Student: The target is the core-binding domain of tyrosine recombinase XerC from Herpetosiphon aurantiacus.

Target sequence: MQQQLEQFLAYLTVERGLTGNTIAAYRTDLDQFVNFIVERNTGSWSNVSRDDLLAFLLFLKEKRYATSTIARRTAAIKSFFEYLQ

Starting minibinder: SPEEEALRAAVEELAREAKAAFREAKRKARAEIAKKGDPDSPEGKAEIDRVLEDVMIGHLEEFFKAHPDITPLQALEIILKLAGVYQEVLAE

Folding the sequences together gives this model.
Amino acid sequence: MQQQLEQFLAYLTVERGLTGNTIAAYRTDLDQFVNFIVERNTGSWSNVSRDDLLAFLLFLKEKRYATSTIARRTAAIKSFFEYLQ
Amino acid sequence: SPEEEALRAAVEELAREAKAAFREAKRKARAEIAKKGDPDSPEGKAEIDRVLEDVMIGHLEEFFKAHPDITPLQALEIILKLAGVYQEVLAE
């Protein structure tokens, strides 16, 4: 599962021309999500459910992240899932 | 397709209902905080943000339960839509 994150970040650099600061932001936003999903024992990205996504939102809320951060991370997750298609 | 149009309409209704609920929750939380403190302080704003996040998550939970066949991508789009409505109300 982590391998697909590295492939996505490489895609953003090569195909979208995004800079190191932007890639670092995507990595920060997605590393926590990937670790959260791995700990839920989903096995593959195709097994991720909307309930997993809600659980991640609750996790971010409990960590006291601002809604703007939650929105940015949700957008990054959406871009990642679009890539995985 | 008729299914996609029906979901789009349901999401627009969700957004309207959530906006009204956010406004009511904000008004109520501000009044409560004002009894002992300042709702415009950093502490007051943080509590209001927490209250509105609970409202957002509750609406999302209810909607996803009512629409068991939505995809993860559709769920992410719905979350972003409600987060946008949330931020709009917070700024009012």

Tutor: All structures and binding effects here are inferred by computation, not observed in experiments.

Student: What does E53Q+D54Q+I79Q do to the binder?

Tutor: It scores above the start and becomes the baseline. Gln53 keeps glutamate's hydrogen bond to target Thr67 and adds one to the target's Tyr65 backbone. Gln54 gives up a salt bridge to target Lys61, and Gln79 only grazes target Leu57 and Thr74, where isoleucine packed. No single mutation can take the credit.

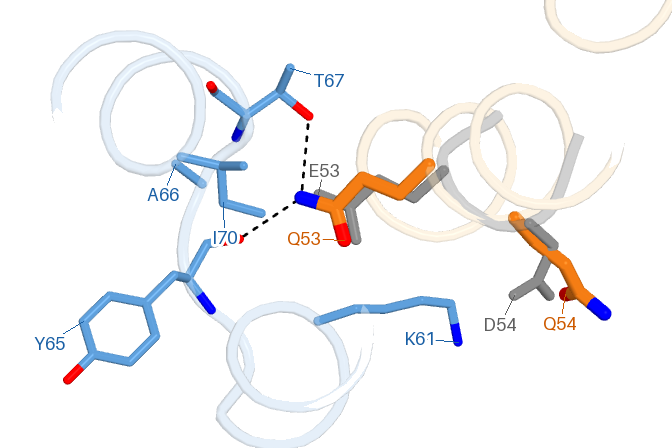
E53Q and D54Q near target Lys61, Tyr65 and Thr67, with old side chains gray, new ones orange and target residues blue. Dashes in these pictures mark polar contacts in a single prediction; the text goes by what most predictions agree on, which may be fewer bonds.

Student: And I57F?

Tutor: Predicted binding is stronger, so it carries forward. Like isoleucine, Phe57 lies against target Leu57, Leu58 and Lys61, but its larger ring also reaches target Ile70, probably burying more nonpolar surface.

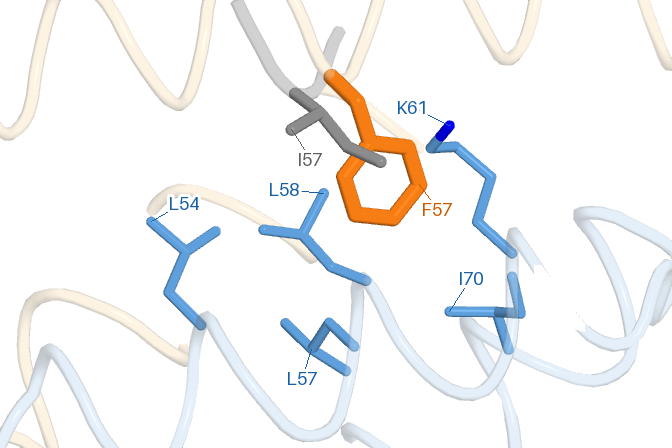
I57F beside target Leu57, Leu58, Lys61 and Ile70.

Student: What about Q54E+F57I+P72I?

Tutor: It scores level with the baseline, which stays. Glu54 turns a hydrogen bond with target Lys61 into a salt bridge. Ile72 adds target Val48, Arg50 and Phe81 to proline's contacts, while Ile57 loses target Ile70. These effects may cancel.

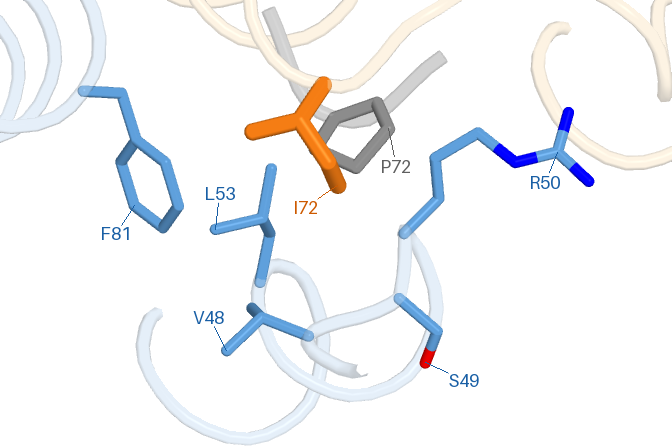
P72I among target Val48, Ser49, Arg50, Leu53 and Phe81.

Student: How does F57E+E61T+A75Q+Q79H fare?

Tutor: It is a large predicted loss, with no reliable bound structure to inspect. Replacing Phe57 with a charge beside the target's leucines is plausibly costly, but the other mutations may contribute.

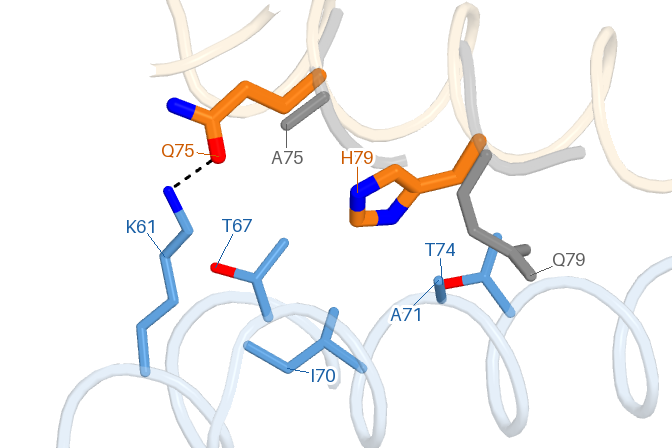
Q79H and A75Q with target Ile70, Ala71 and Thr74, the old binder overlaid on the new pose.

Student: And L76Q alone?

Tutor: Predicted binding is far weaker, and the binder's placement becomes uncertain. Leu76, on the third helix, nestles against target Leu53, Thr74, Ile77 and Lys78. A polar amide probably suits that largely nonpolar patch poorly.

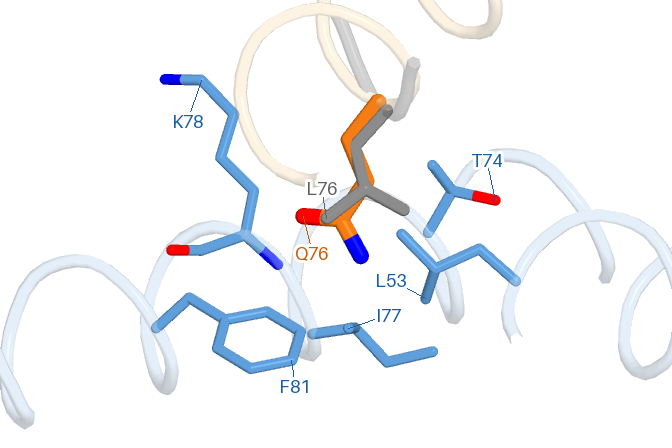
L76Q with target Leu53, Thr74, Ile77 and Lys78.

Student: What happens with F57I+I70V+Q79I?

Tutor: The score hardly moves, so the baseline holds. Ile57 loses target Leu57 and Ile70, while the binder's loop still meets target Arg50 through Val70. Ile79 keeps glutamine's packing but cannot hydrogen-bond to target Thr74. New contacts elsewhere, including binder Ala75 against target Arg50, may compensate.

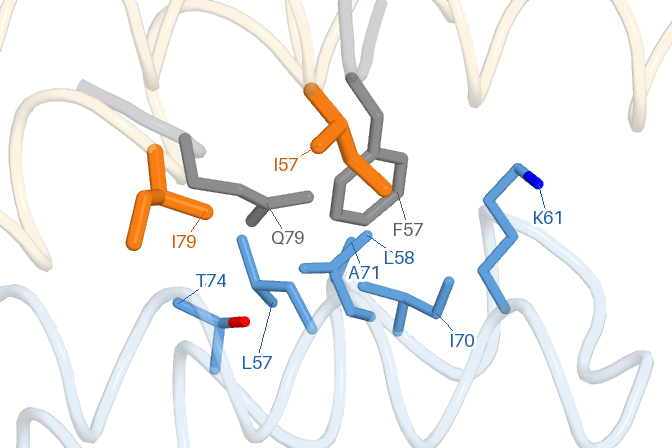
F57I and Q79I near target Leu57, Leu58, Lys61 and Thr74.

Student: What does Q54D do?

Tutor: Predicted binding is essentially unchanged, and Gln54 stays. Aspartate swaps the hydrogen bond to target Lys61 for a salt bridge, whose attraction may be offset by the cost of shedding water.

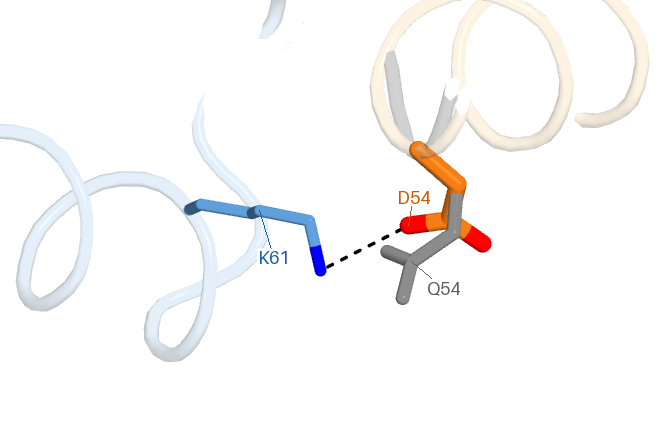
Q54D beside target Lys61.

Student: And S41D+R50E+Q53E+T71S?

Tutor: This variant scores far below the baseline and has no dependable pose. It replaces Gln53, which hydrogen-bonds to target Tyr65 and Thr67, and reverses the binder's charge near target Arg64. Binder loop residues Ser41 and Thr71 had little contact to lose. The added negative charge may hurt, but the cause is unresolved.

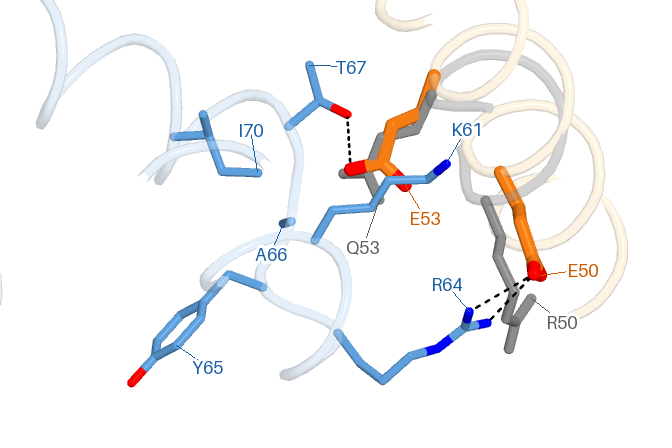
Q53E and R50E with target Lys61, Arg64, Tyr65 and Thr67.

Student: How about E77D?

Tutor: It ties with the baseline and is set aside. The shorter Asp77 still rests against target Lys78 and adds a salt bridge, another charge pair without evident benefit.

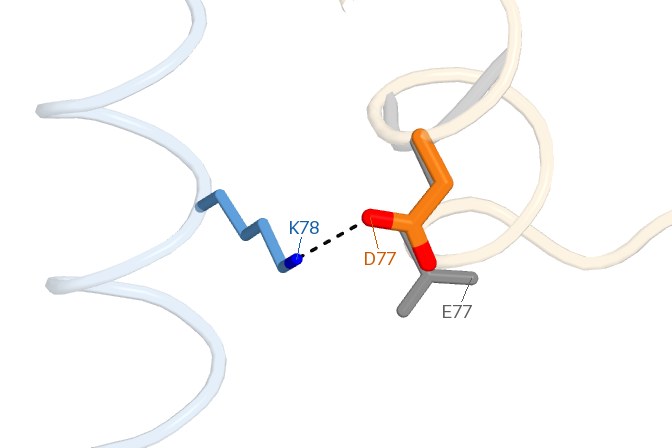
E77D beside target Lys78.

Student: What about Q54E+F57I+P72I+Y86I?

Tutor: It is expected to be a stronger binder and becomes the baseline. Glu54 rests on target Lys61, Ile57 covers less than phenylalanine, and Ile72 spreads over the target's Val48, Leu53 and Phe81. Only Y86I separates this from the neutral Q54E+F57I+P72I, so it appears to tip the balance in this setting. Tyrosine and isoleucine both touch target Thr67, so that contact doesn't explain why.

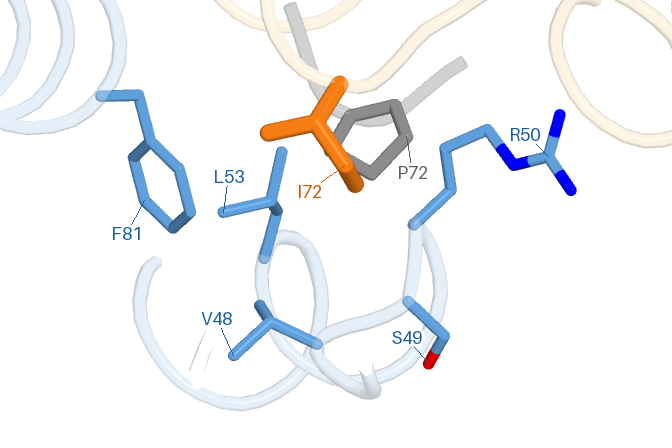
P72I facing target Val48, Leu53 and Phe81.

Student: From there, what does R50N+E54D+M56Q do?

Tutor: It scores about the same and isn't kept. Asn50 removes a positive charge near target Arg64 and hydrogen-bonds to both that residue and target Lys61, with which Asp54 forms a salt bridge. Gln56, however, loses methionine's contact with target Leu57.

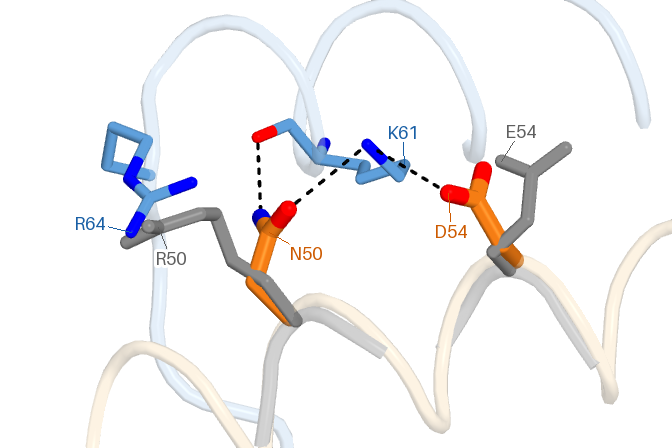
R50N and E54D near target Lys61 and Arg64.

Student: And R50Q+E61V+Q79V?

Tutor: There is no clear predicted change, so the baseline stands. Gln50 also replaces the like-charge pairing with hydrogen bonds, and Val61 touches target Leu54 as glutamate did. Val79 trades the hydrogen bond to target Thr74 for extra packing against target Leu53.

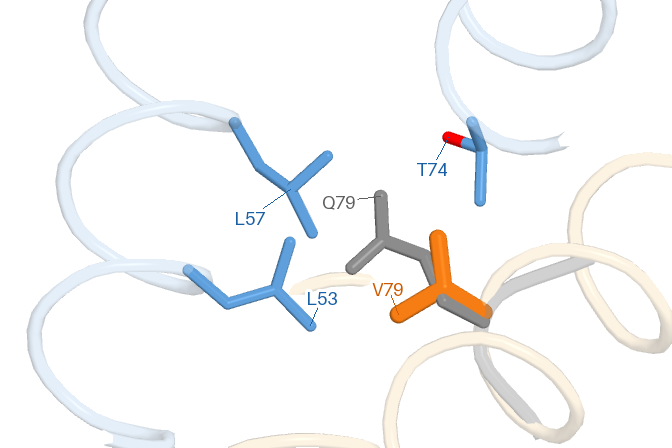
Q79V among target Leu53, Leu57 and Thr74.

Student: How does Q53Y+F64M+D69Q+L76W compare?

Tutor: It is far inferior by the score. Tyr53 loses the hydrogen bonds to target Tyr65 and Thr67, bonding instead to the target's Leu57 backbone. Trp76 reaches as far as target Phe33, but may be too bulky for leucine's place. Met64 retains phenylalanine's partners, and Gln69 makes no lasting contact. Binder positions 53 and 76 are the likeliest causes, though neither is isolated.

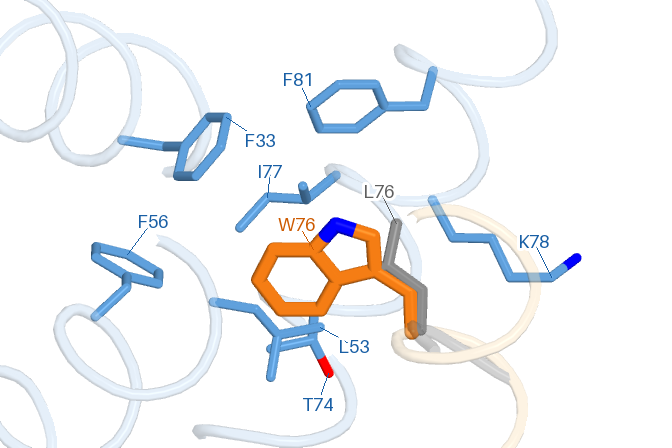
L76W among target Phe33, Leu53, Ile77 and Phe81.

Student: What about P68E+I72P+A83F?

Tutor: It is comparable by the score and isn't adopted. Glu68 preserves a backbone hydrogen bond to target Arg50. Pro72 keeps only target Phe81, whereas Phe83 extends from alanine's partner, target Ala71, to target Leu57, Thr67, Ile70 and Thr74. Packing gained at one end of the helix may replace packing lost at the other.

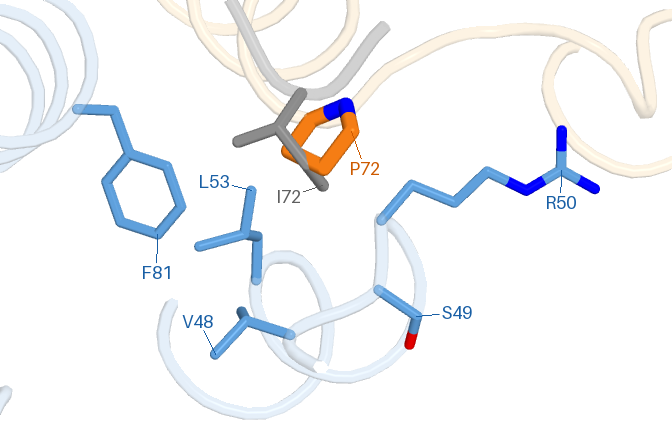
I72P near target Val48, Arg50, Leu53 and Phe81.

Student: And L80Y?

Tutor: Predicted binding is similar, so Leu80 stays. Tyrosine covers the same target residues, Ala71, Thr74 and Ala75, and its ring finds no new partner.

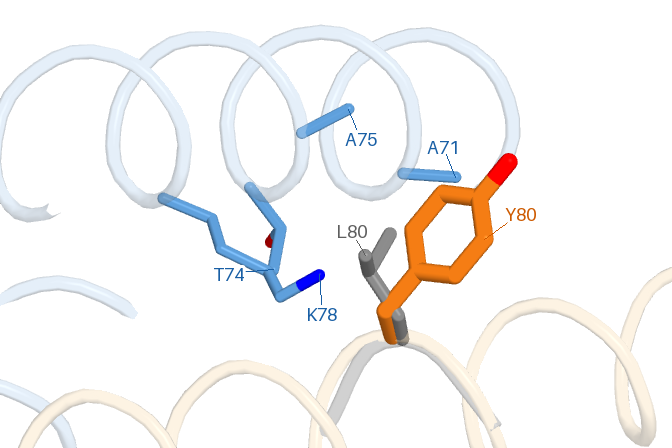
L80Y over target Ala71, Thr74 and Ala75.

Student: What comes of Q53S+F64Q+Q79L?

Tutor: It is expected to be a weaker binder. Ser53 seems too short to keep the hydrogen bonds to target Tyr65 and Thr67. Gln64 still meets target Arg50 and Leu54, but without an aromatic ring, and Leu79 loses the hydrogen bond to target Thr74. Other variants tolerate nonpolar residues at binder position 79, so suspicion falls more on 53 or 64.

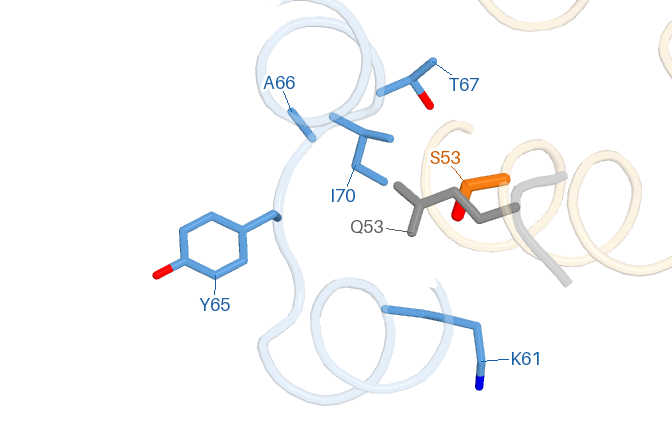
Q53S near target Lys61, Tyr65, Thr67 and Ile70.

Student: How about E54D by itself?

Tutor: It scores on a par with the baseline, which remains. Asp54 adds a salt bridge to the existing contact with target Lys61, again to no clear effect.

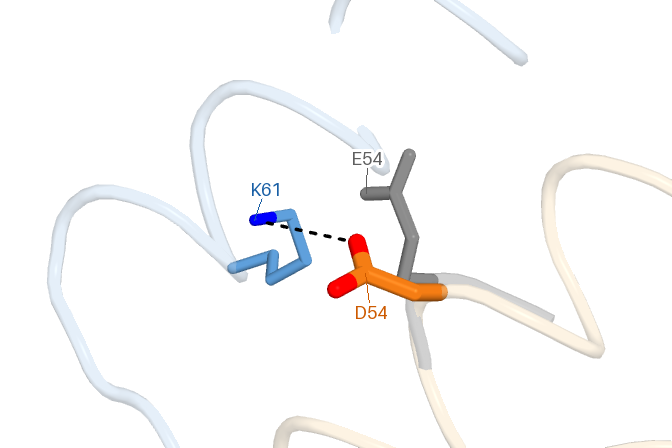
E54D beside target Lys61.

Student: And I72V?

Tutor: Expected binding is much the same, and Ile72 stays. The smaller valine keeps target Phe81 but loses target Val48, Ser49, Arg50 and Leu53, suggesting that those extra contacts are worth little.

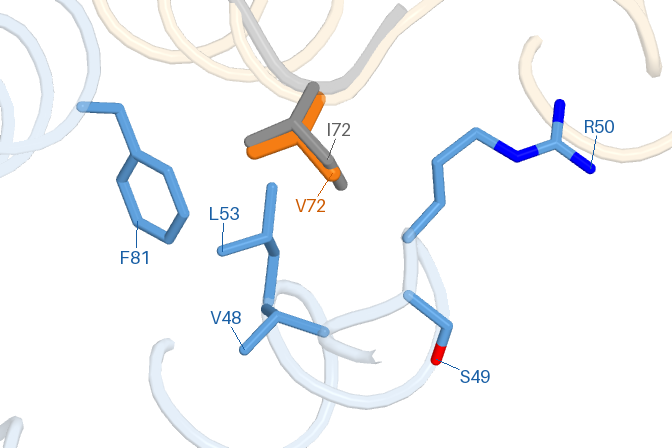
I72V with target Val48, Ser49, Arg50, Leu53 and Phe81.

Student: Which design is best overall?

Tutor: The baseline set by Q54E+F57I+P72I+Y86I, which scores far above the start. Its net mutations are E53Q+D54E+P72I+I79Q+Y86I.

Its sequence: SPEEEALRAAVEELAREAKAAFREAKRKARAEIAKKGDPDSPEGKAEIDRVLQEVMIGHLEEFFKAHPDITILQALEIQLKLAGVIQEVLAE

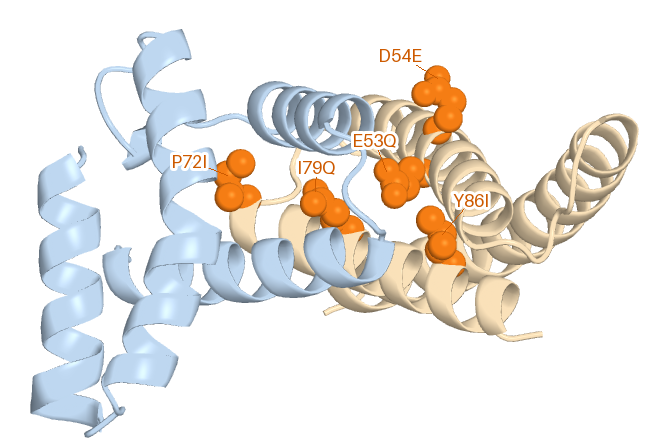
The final complex, with the target pale blue, the binder pale orange and side chains that differ from the start as orange spheres.

Student: So what does this target want from a binder?

Tutor: The predictions favor nonpolar packing flanked by well-placed hydrogen bonds. Binder Leu76, against target Leu53 and Ile77, has the clearest support. Gln53 appears to have the length and amide needed for the target's Tyr65 backbone and Thr67, though it never changes alone. Isoleucine is favored over tyrosine at binder position 86. Position 57 suits a hydrophobic residue: phenylalanine scores above isoleucine in a direct comparison, although the best design has isoleucine. Keeping Phe64 against target Arg50 and Leu54 also looks prudent.

Binder positions 54, 72, 77, 79 and 80 are more forgiving, and extra salt bridges to target Lys61 or Lys78 bring no predicted gain. The predictions argue against glutamine at binder position 76 and, less certainly because the mutations come in groups, against tryptophan there, a charge at 57, or replacing Gln53.